# Fitting a minibinder to a cyclic nucleotide-binding domain

A methionine sits on a helix of our target, next to a glutamate and one turn from a leucine. The target is a bacterial cyclic nucleotide-binding domain-containing protein, and we approach it with a 72-residue minibinder.

Here is the target: MTHPEILLKQVPLFRFLRAEDSRHLAALLQKQTLRKGDSLFREGEEGHSLYMITAGKIKILRQSRDGDEVILAVLSAGDFCGEMALLDGLPRSADAVAAEETHLYGLNRKDFRFFRRICG

And here is our starting binder: MRLFTPEDYREARRLLERVAERFRDDLSEEEQEIIEIAIDYLASLPPESPSGNVAAYEFYQYAKRMERRLER

Folding the sequences together gives this model.
Amino acid sequence: MTHPEILLKQVPLFRFLRAEDSRHLAALLQKQTLRKGDSLFREGEEGHSLYMITAGKIKILRQSRDGDEVILAVLSAGDFCGEMALLDGLPRSADAVAAEETHLYGLNRKDFRFFRRICG
Amino acid sequence: MRLFTPEDYREARRLLERVAERFRDDLSEEEQEIIEIAIDYLASLPPESPSGNVAAYEFYQYAKRMERRLER
Repeated sequence: MTHPEILLKQVPLFRFLRAEDSRHLAALLQKQTLRKGDSLFREGEEGHSLYMITAGKIKILRQSRDGDEVILAVLSAGDFCGEMALLDGLPRSADAVAAEETHLYGLNRKDFRFFRRICG
Repeated sequence: MRLFTPEDYREARRLLERVAERFRDDLSEEEQEIIEIAIDYLASLPPESPSGNVAAYEFYQYAKRMERRLER
């Protein structure tokens, strides 16, 4: 049972947020649950959200030239991914797939850009 | 399954710095801001963390895409 405000502080972009700002941003987070094998996002997709994992595991991977799977990282509770989408919205550079039942919060780019105008 | 070493983080930063310097007149204000944020972010990331490695990979790929686009 991880508080969203505490999760935000684990992301370096947000580590210096004041409590009031953390509460505002936490109210924008959207809960999501993935089953084992579910795709969180695919390489080449337009990036929309940063994700913060509260339970489970996400594999970050890409395909090699030979079509083999290359695992770049395995993320678990307290980890995050996708913050580049908050900055530029460009296509994802890798796949993210749930390795088991996974619970996470998402923060979409539109909500982050609005929040950024208020907090700097 | 390791993406980036501390040396790779420094290389990603240097690439972003070179893109910003070399293509100063070709970058938009938004692009310049993103590069500045990325440089600072990479400097703050703990090496060997899974989240940090993914972020460093993404910013490195961003820098490479920018370089390819701007060299044309």

Every structure and binding effect we discuss is computed, and none is measured. Each mutant is compared with its parent, the best design so far.

## 1. I34G, V54I and Y57W

The binder's Ile34 rests on target Leu87 and Asp88, and its Val54 on Ile60. Its Tyr57 hydrogen-bonds to target Arg62 and touches Leu72 and Ser93. Our model suggests that these mutations hinder recognition. No reliable complex emerges; glycine may unsettle the helix, or the larger side chains may crowd the interface.

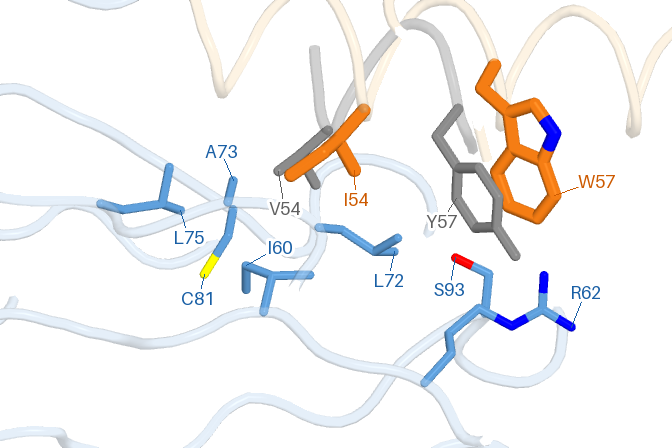
Y57W and V54I near target Ile60, Arg62 and Leu72, with old side chains gray, new ones orange and target residues blue. The close-ups each come from a single predicted structure, whose polar contacts are dashed; a bond that most other predictions lack is treated as absent in the text.

## 2. S51M and A55R

Binder Ser51 hydrogen-bonds to target Asp79 and the Phe80 backbone, while binder Ala55 grazes Glu83. This pair is likely detrimental to binding. The placement becomes uncertain, perhaps because methionine cannot replace serine's bonds or arginine lacks room.

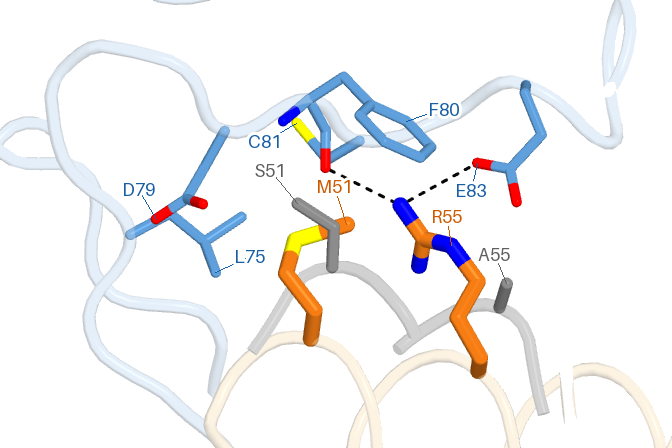
S51M and A55R beside target Asp79, Phe80 and Glu83.

## 3. M1P, I37T and Y41L

Binder Met1 lies against target Ile71, and binder Ile37 against Leu87. The binder's Tyr41 covers target Pro12 and Leu13 and hydrogen-bonds to Glu83. In this model, the mutant appears better at binding, so it becomes the parent.

Proline only brushes the target, threonine still meets Leu87, and leucine keeps Pro12 and Leu13 while losing Glu83. A compact hydrocarbon may suit that nonpolar patch, though we cannot separate the three effects.

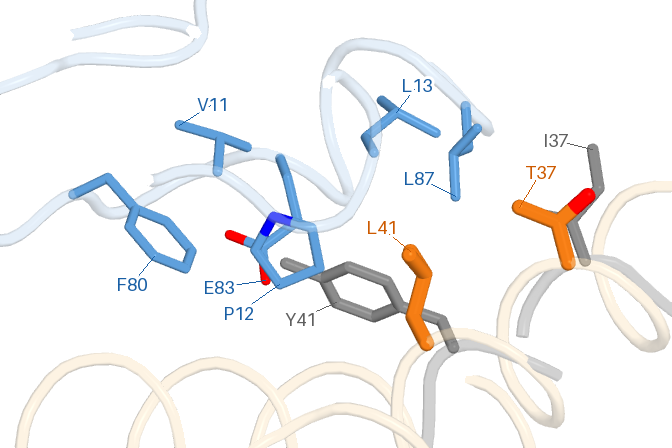
Y41L and I37T near target Pro12, Leu13, Glu83 and Leu87.

## 4. L45R and F59L

Binder Leu45 contacts target Pro12, and binder Phe59 contacts Met84. Our model suggests that the pair hinders recognition. The new leucine still reaches Met84, but arginine finds no stable partner, so lost nonpolar packing may contribute.

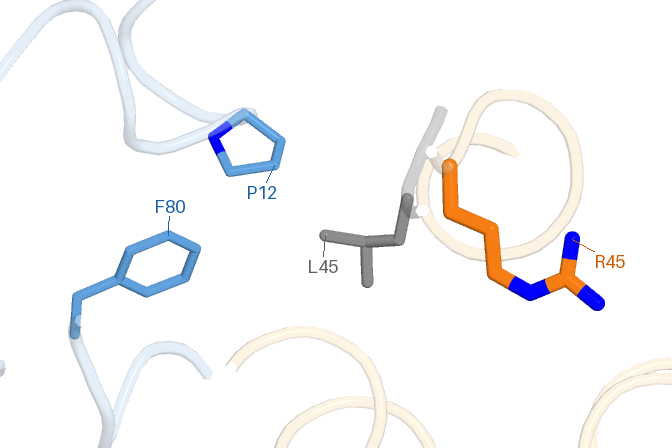
L45R near target Pro12 and Phe80.

## 5. T37D and Y57V

Binder Thr37 touches target Leu87. Binder Tyr57 now lies on Leu72 and Ser93, bonding to the latter's backbone. These mutations are likely detrimental to binding.

Aspartate hardly reaches Leu87, valine keeps only Leu72, and binder Ser51 loses its bond to target Asp79. A charge beside leucine and a missing hydroxyl are both plausible costs.

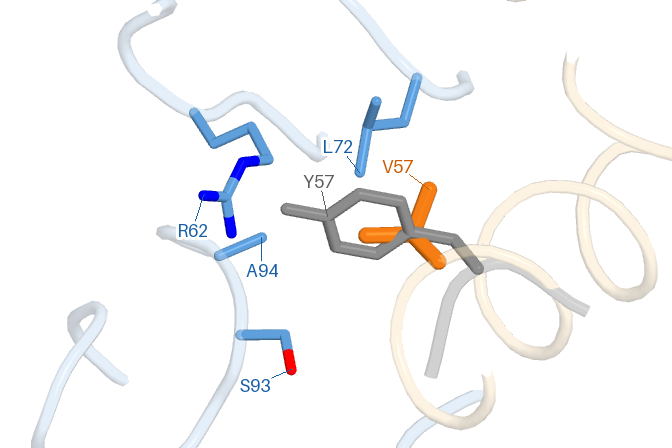
Y57V near target Arg62, Leu72 and Ser93.

## 6. L45T, Y57S and E58Q

Binder Leu45 meets target Pro12, and binder Tyr57 spans Leu72 and Ser93. Binder Glu58 packs against Met84, near the like-charged Glu83. In this model, the mutant appears much worse at binding, with no dependable placement. Any relief of charge repulsion may be outweighed by lost packing.

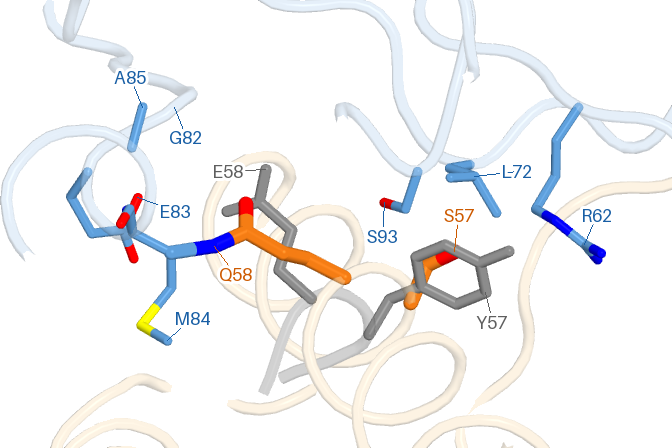
Y57S and E58Q near target Leu72, Glu83, Met84 and Ser93.

## 7. Y57L and Q61T

The binder's Tyr57 and Gln61 both touch target Ser93. Our model suggests that these mutations strongly hinder recognition. The complex is unresolved, possibly because both replacements are too short for that loop.

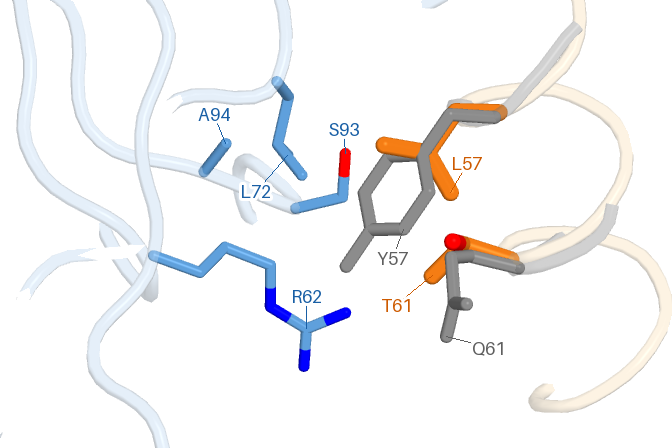
Y57L and Q61T near target Leu72 and Ser93.

## 8. I35V

Binder Ile35 has no lasting contact with the target. This mutation is likely neutral for binding, and we keep the parent. Valine makes no steady contact either, so the missing carbon probably matters little.

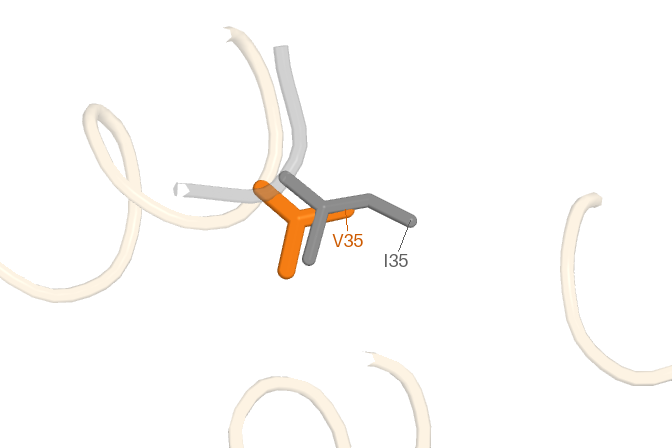
I35V, with no target residue close enough to draw.

## 9. D40E and A55S

Binder Asp40 has no steady partner, and binder Ala55 skims target Glu83. In this model, the pair appears to improve binding, and we carry both forward.

Glu40 stays unengaged, but Ser55 hydrogen-bonds to target Glu83. A small donor facing a carboxylate is an attractive explanation, although serine is not tested alone.

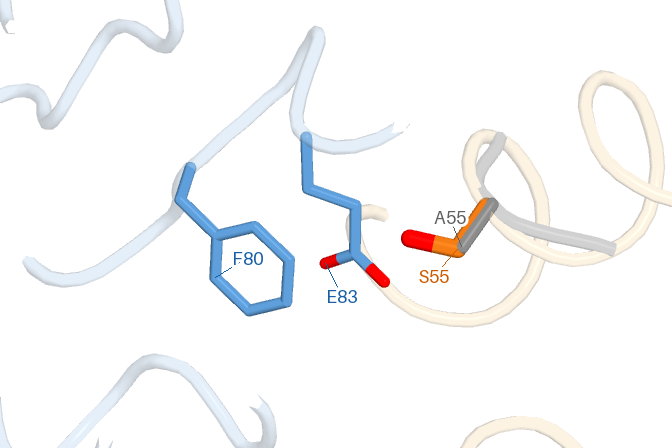
A55S beside target Phe80 and Glu83.

## 10. I34W and Q61L

Binder Ile34 sits on target Leu87 and Asp88, and binder Gln61 on Ser93. Our model suggests that this pair greatly hinders recognition.

Tryptophan trades Asp88 for Leu13, and leucine scarcely reaches Ser93. Binder Tyr57 switches its hydrogen bond from the target's Ser93 backbone to Arg62, and binder Tyr62 loses Asp88. The bulky ring may be displacing its neighbors.

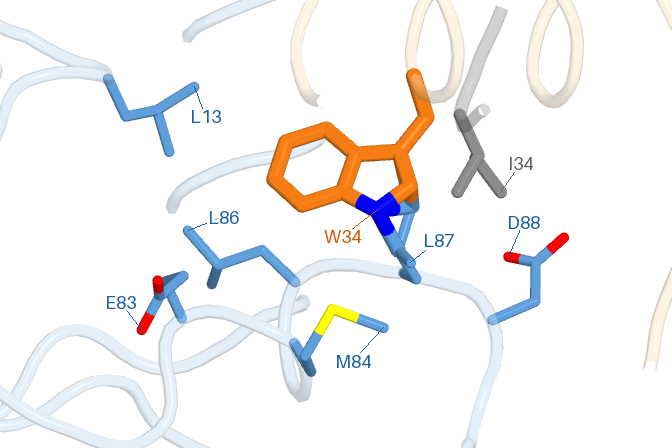
I34W among target Leu13, Leu87 and Asp88.

## 11. Q32K, P50K and G52Q

Binder Gln32 and Gly52 lack steady contacts, while binder Pro50 skims the target strand around Val74. These mutations are likely very detrimental to binding.

Lys32 stays free, Gln52 grazes target Pro12 and Arg15, and Lys50 bonds to the Val74 backbone. Binder Ser51 loses its bond to target Asp79, so the start of this helix may be disturbed.

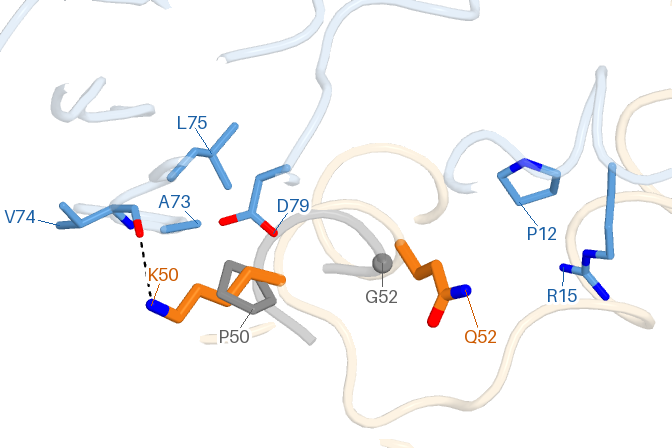
P50K and G52Q near target Pro12, Arg15, Val74 and Asp79.

## 12. S44E

Binder Ser44 lightly touches target Pro12 and Arg15. In this model, the mutant appears no better or worse at binding, so the parent stays. Glutamate also brushes Phe16 but forms no salt bridge with Arg15; a nearby opposite charge seems insufficient.

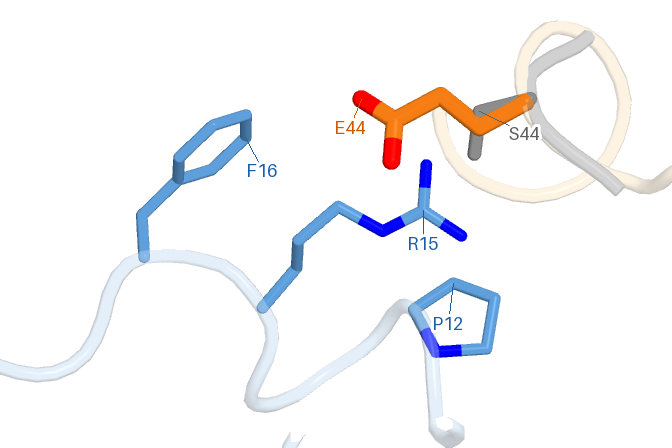
S44E near target Pro12, Arg15 and Phe16.

## 13. Y57W, Y62K and M66N

Binder Tyr57 lies across target Arg62, Leu72 and Ser93. Binder Tyr62 covers Met84, Asp88 and Leu90, and binder Met66 grazes Leu90. Our model suggests that these mutations severely hinder recognition. No convincing complex remains, plausibly because both broad tyrosine contacts are altered at once.

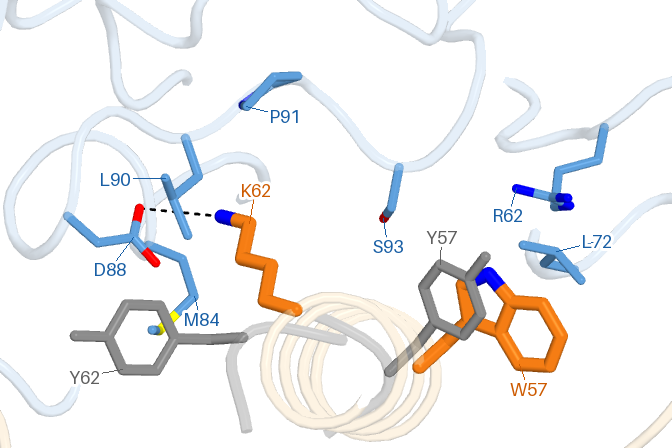
Y57W and Y62K near target Arg62, Leu72, Met84 and Leu90.

## 14. P50K

Binder Pro50 lightly touches target Ala73, Val74, Leu75 and Asp79. On its own, this mutation is likely detrimental to binding.

Yet lysine hydrogen-bonds to the target's Ser76 and Val74 backbone and forms a salt bridge with Asp79. These contacts do not explain the result. Perhaps proline's rigidity at the start of the helix is worth more.

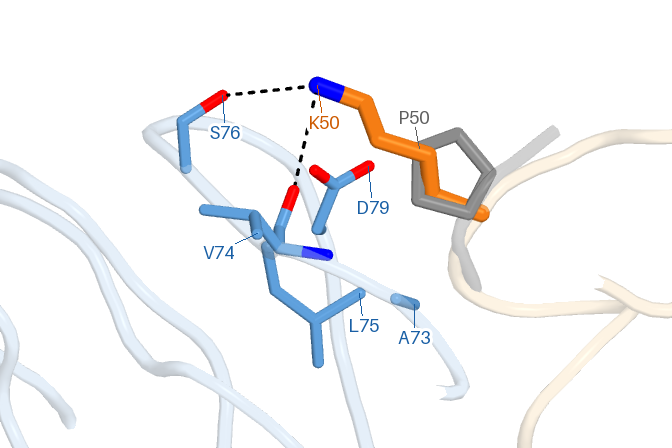
P50K beside target Val74, Ser76 and Asp79.

## 15. E36A and N53S

Neither Glu36 nor Asn53 of the binder holds a steady target contact. In this model, the mutant appears better at binding, and it becomes the parent.

Alanine stays clear, serine just reaches target Leu72, and binder Glu33 loses its salt bridge to target Arg116. The contacts offer no clear explanation.

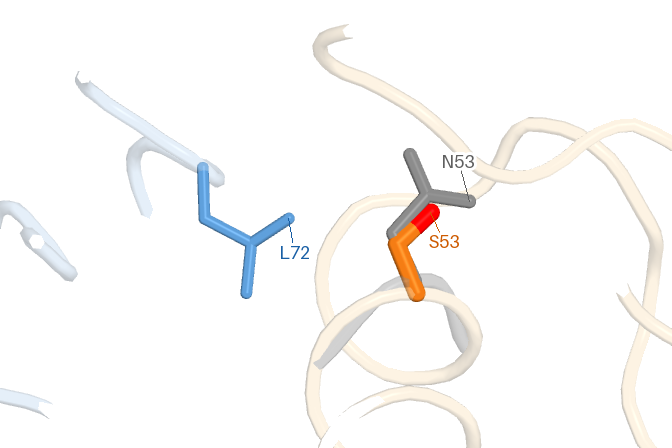
N53S near target Leu72.

## 16. F59M

Binder Phe59 rests on target Met84. Our model suggests that this mutation enhances recognition, and we keep it. Methionine has the same partner, so its flexible, unbranched chain may simply fit more comfortably.

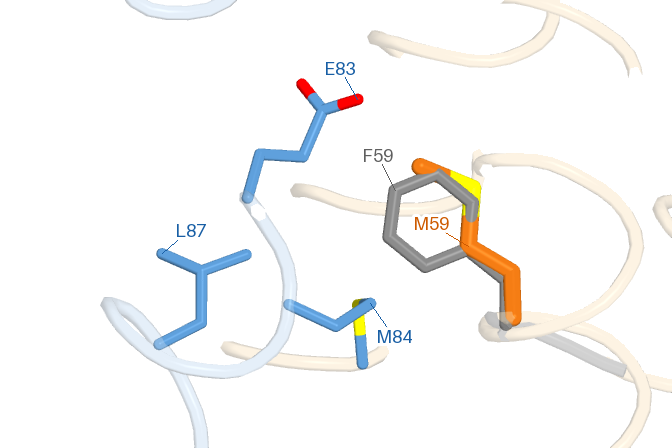
F59M near target Glu83, Met84 and Leu87.

## What this target wants

Our best design carries M1P, E36A, I37T, D40E, Y41L, N53S, A55S and F59M, and is predicted to bind far better than the starting design.

Its sequence is: PRLFTPEDYREARRLLERVAERFRDDLSEEEQEIIATAIELLASLPPESPSGSVSAYEMYQYAKRMERRLER

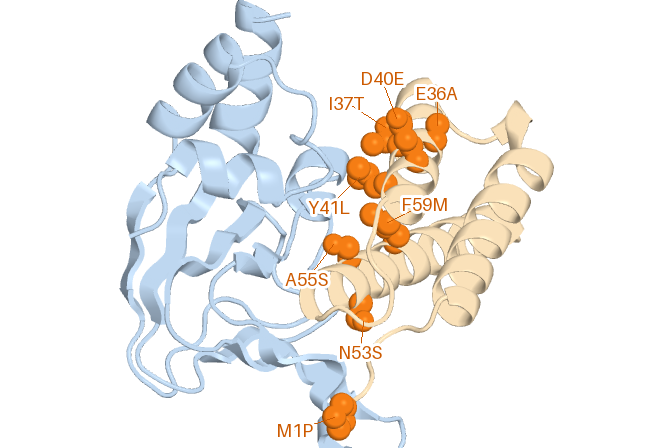
The final complex, with the target pale blue, the binder pale orange and mutated side chains as orange spheres.

The predictions favor moderate-sized, uncharged side chains on the target's nonpolar patches: binder Met59 on Met84, Ile34 and Thr37 on Leu87, Leu41 and Leu45 on Pro12, and Val54 on Ile60. They favor small hydroxyl groups at its carboxylates, with binder Ser51 bonding to Asp79 and Ser55 to Glu83.

Binder Tyr57 and Gln61 hold the target's Ser93 loop, binder Tyr62 covers Met84, Asp88 and Leu90, and binder Glu30 pairs with Arg109 and Arg113. Every mutant lacking Tyr57 is predicted to bind worse, although each also carries other mutations.

The predictions argue against lysine in place of binder Pro50, despite its extra bonds. More tentatively, since these come in combinations, they disfavor glycine or tryptophan at binder position 34, long side chains at 51 and 55, and charges at 37, 45 and 62.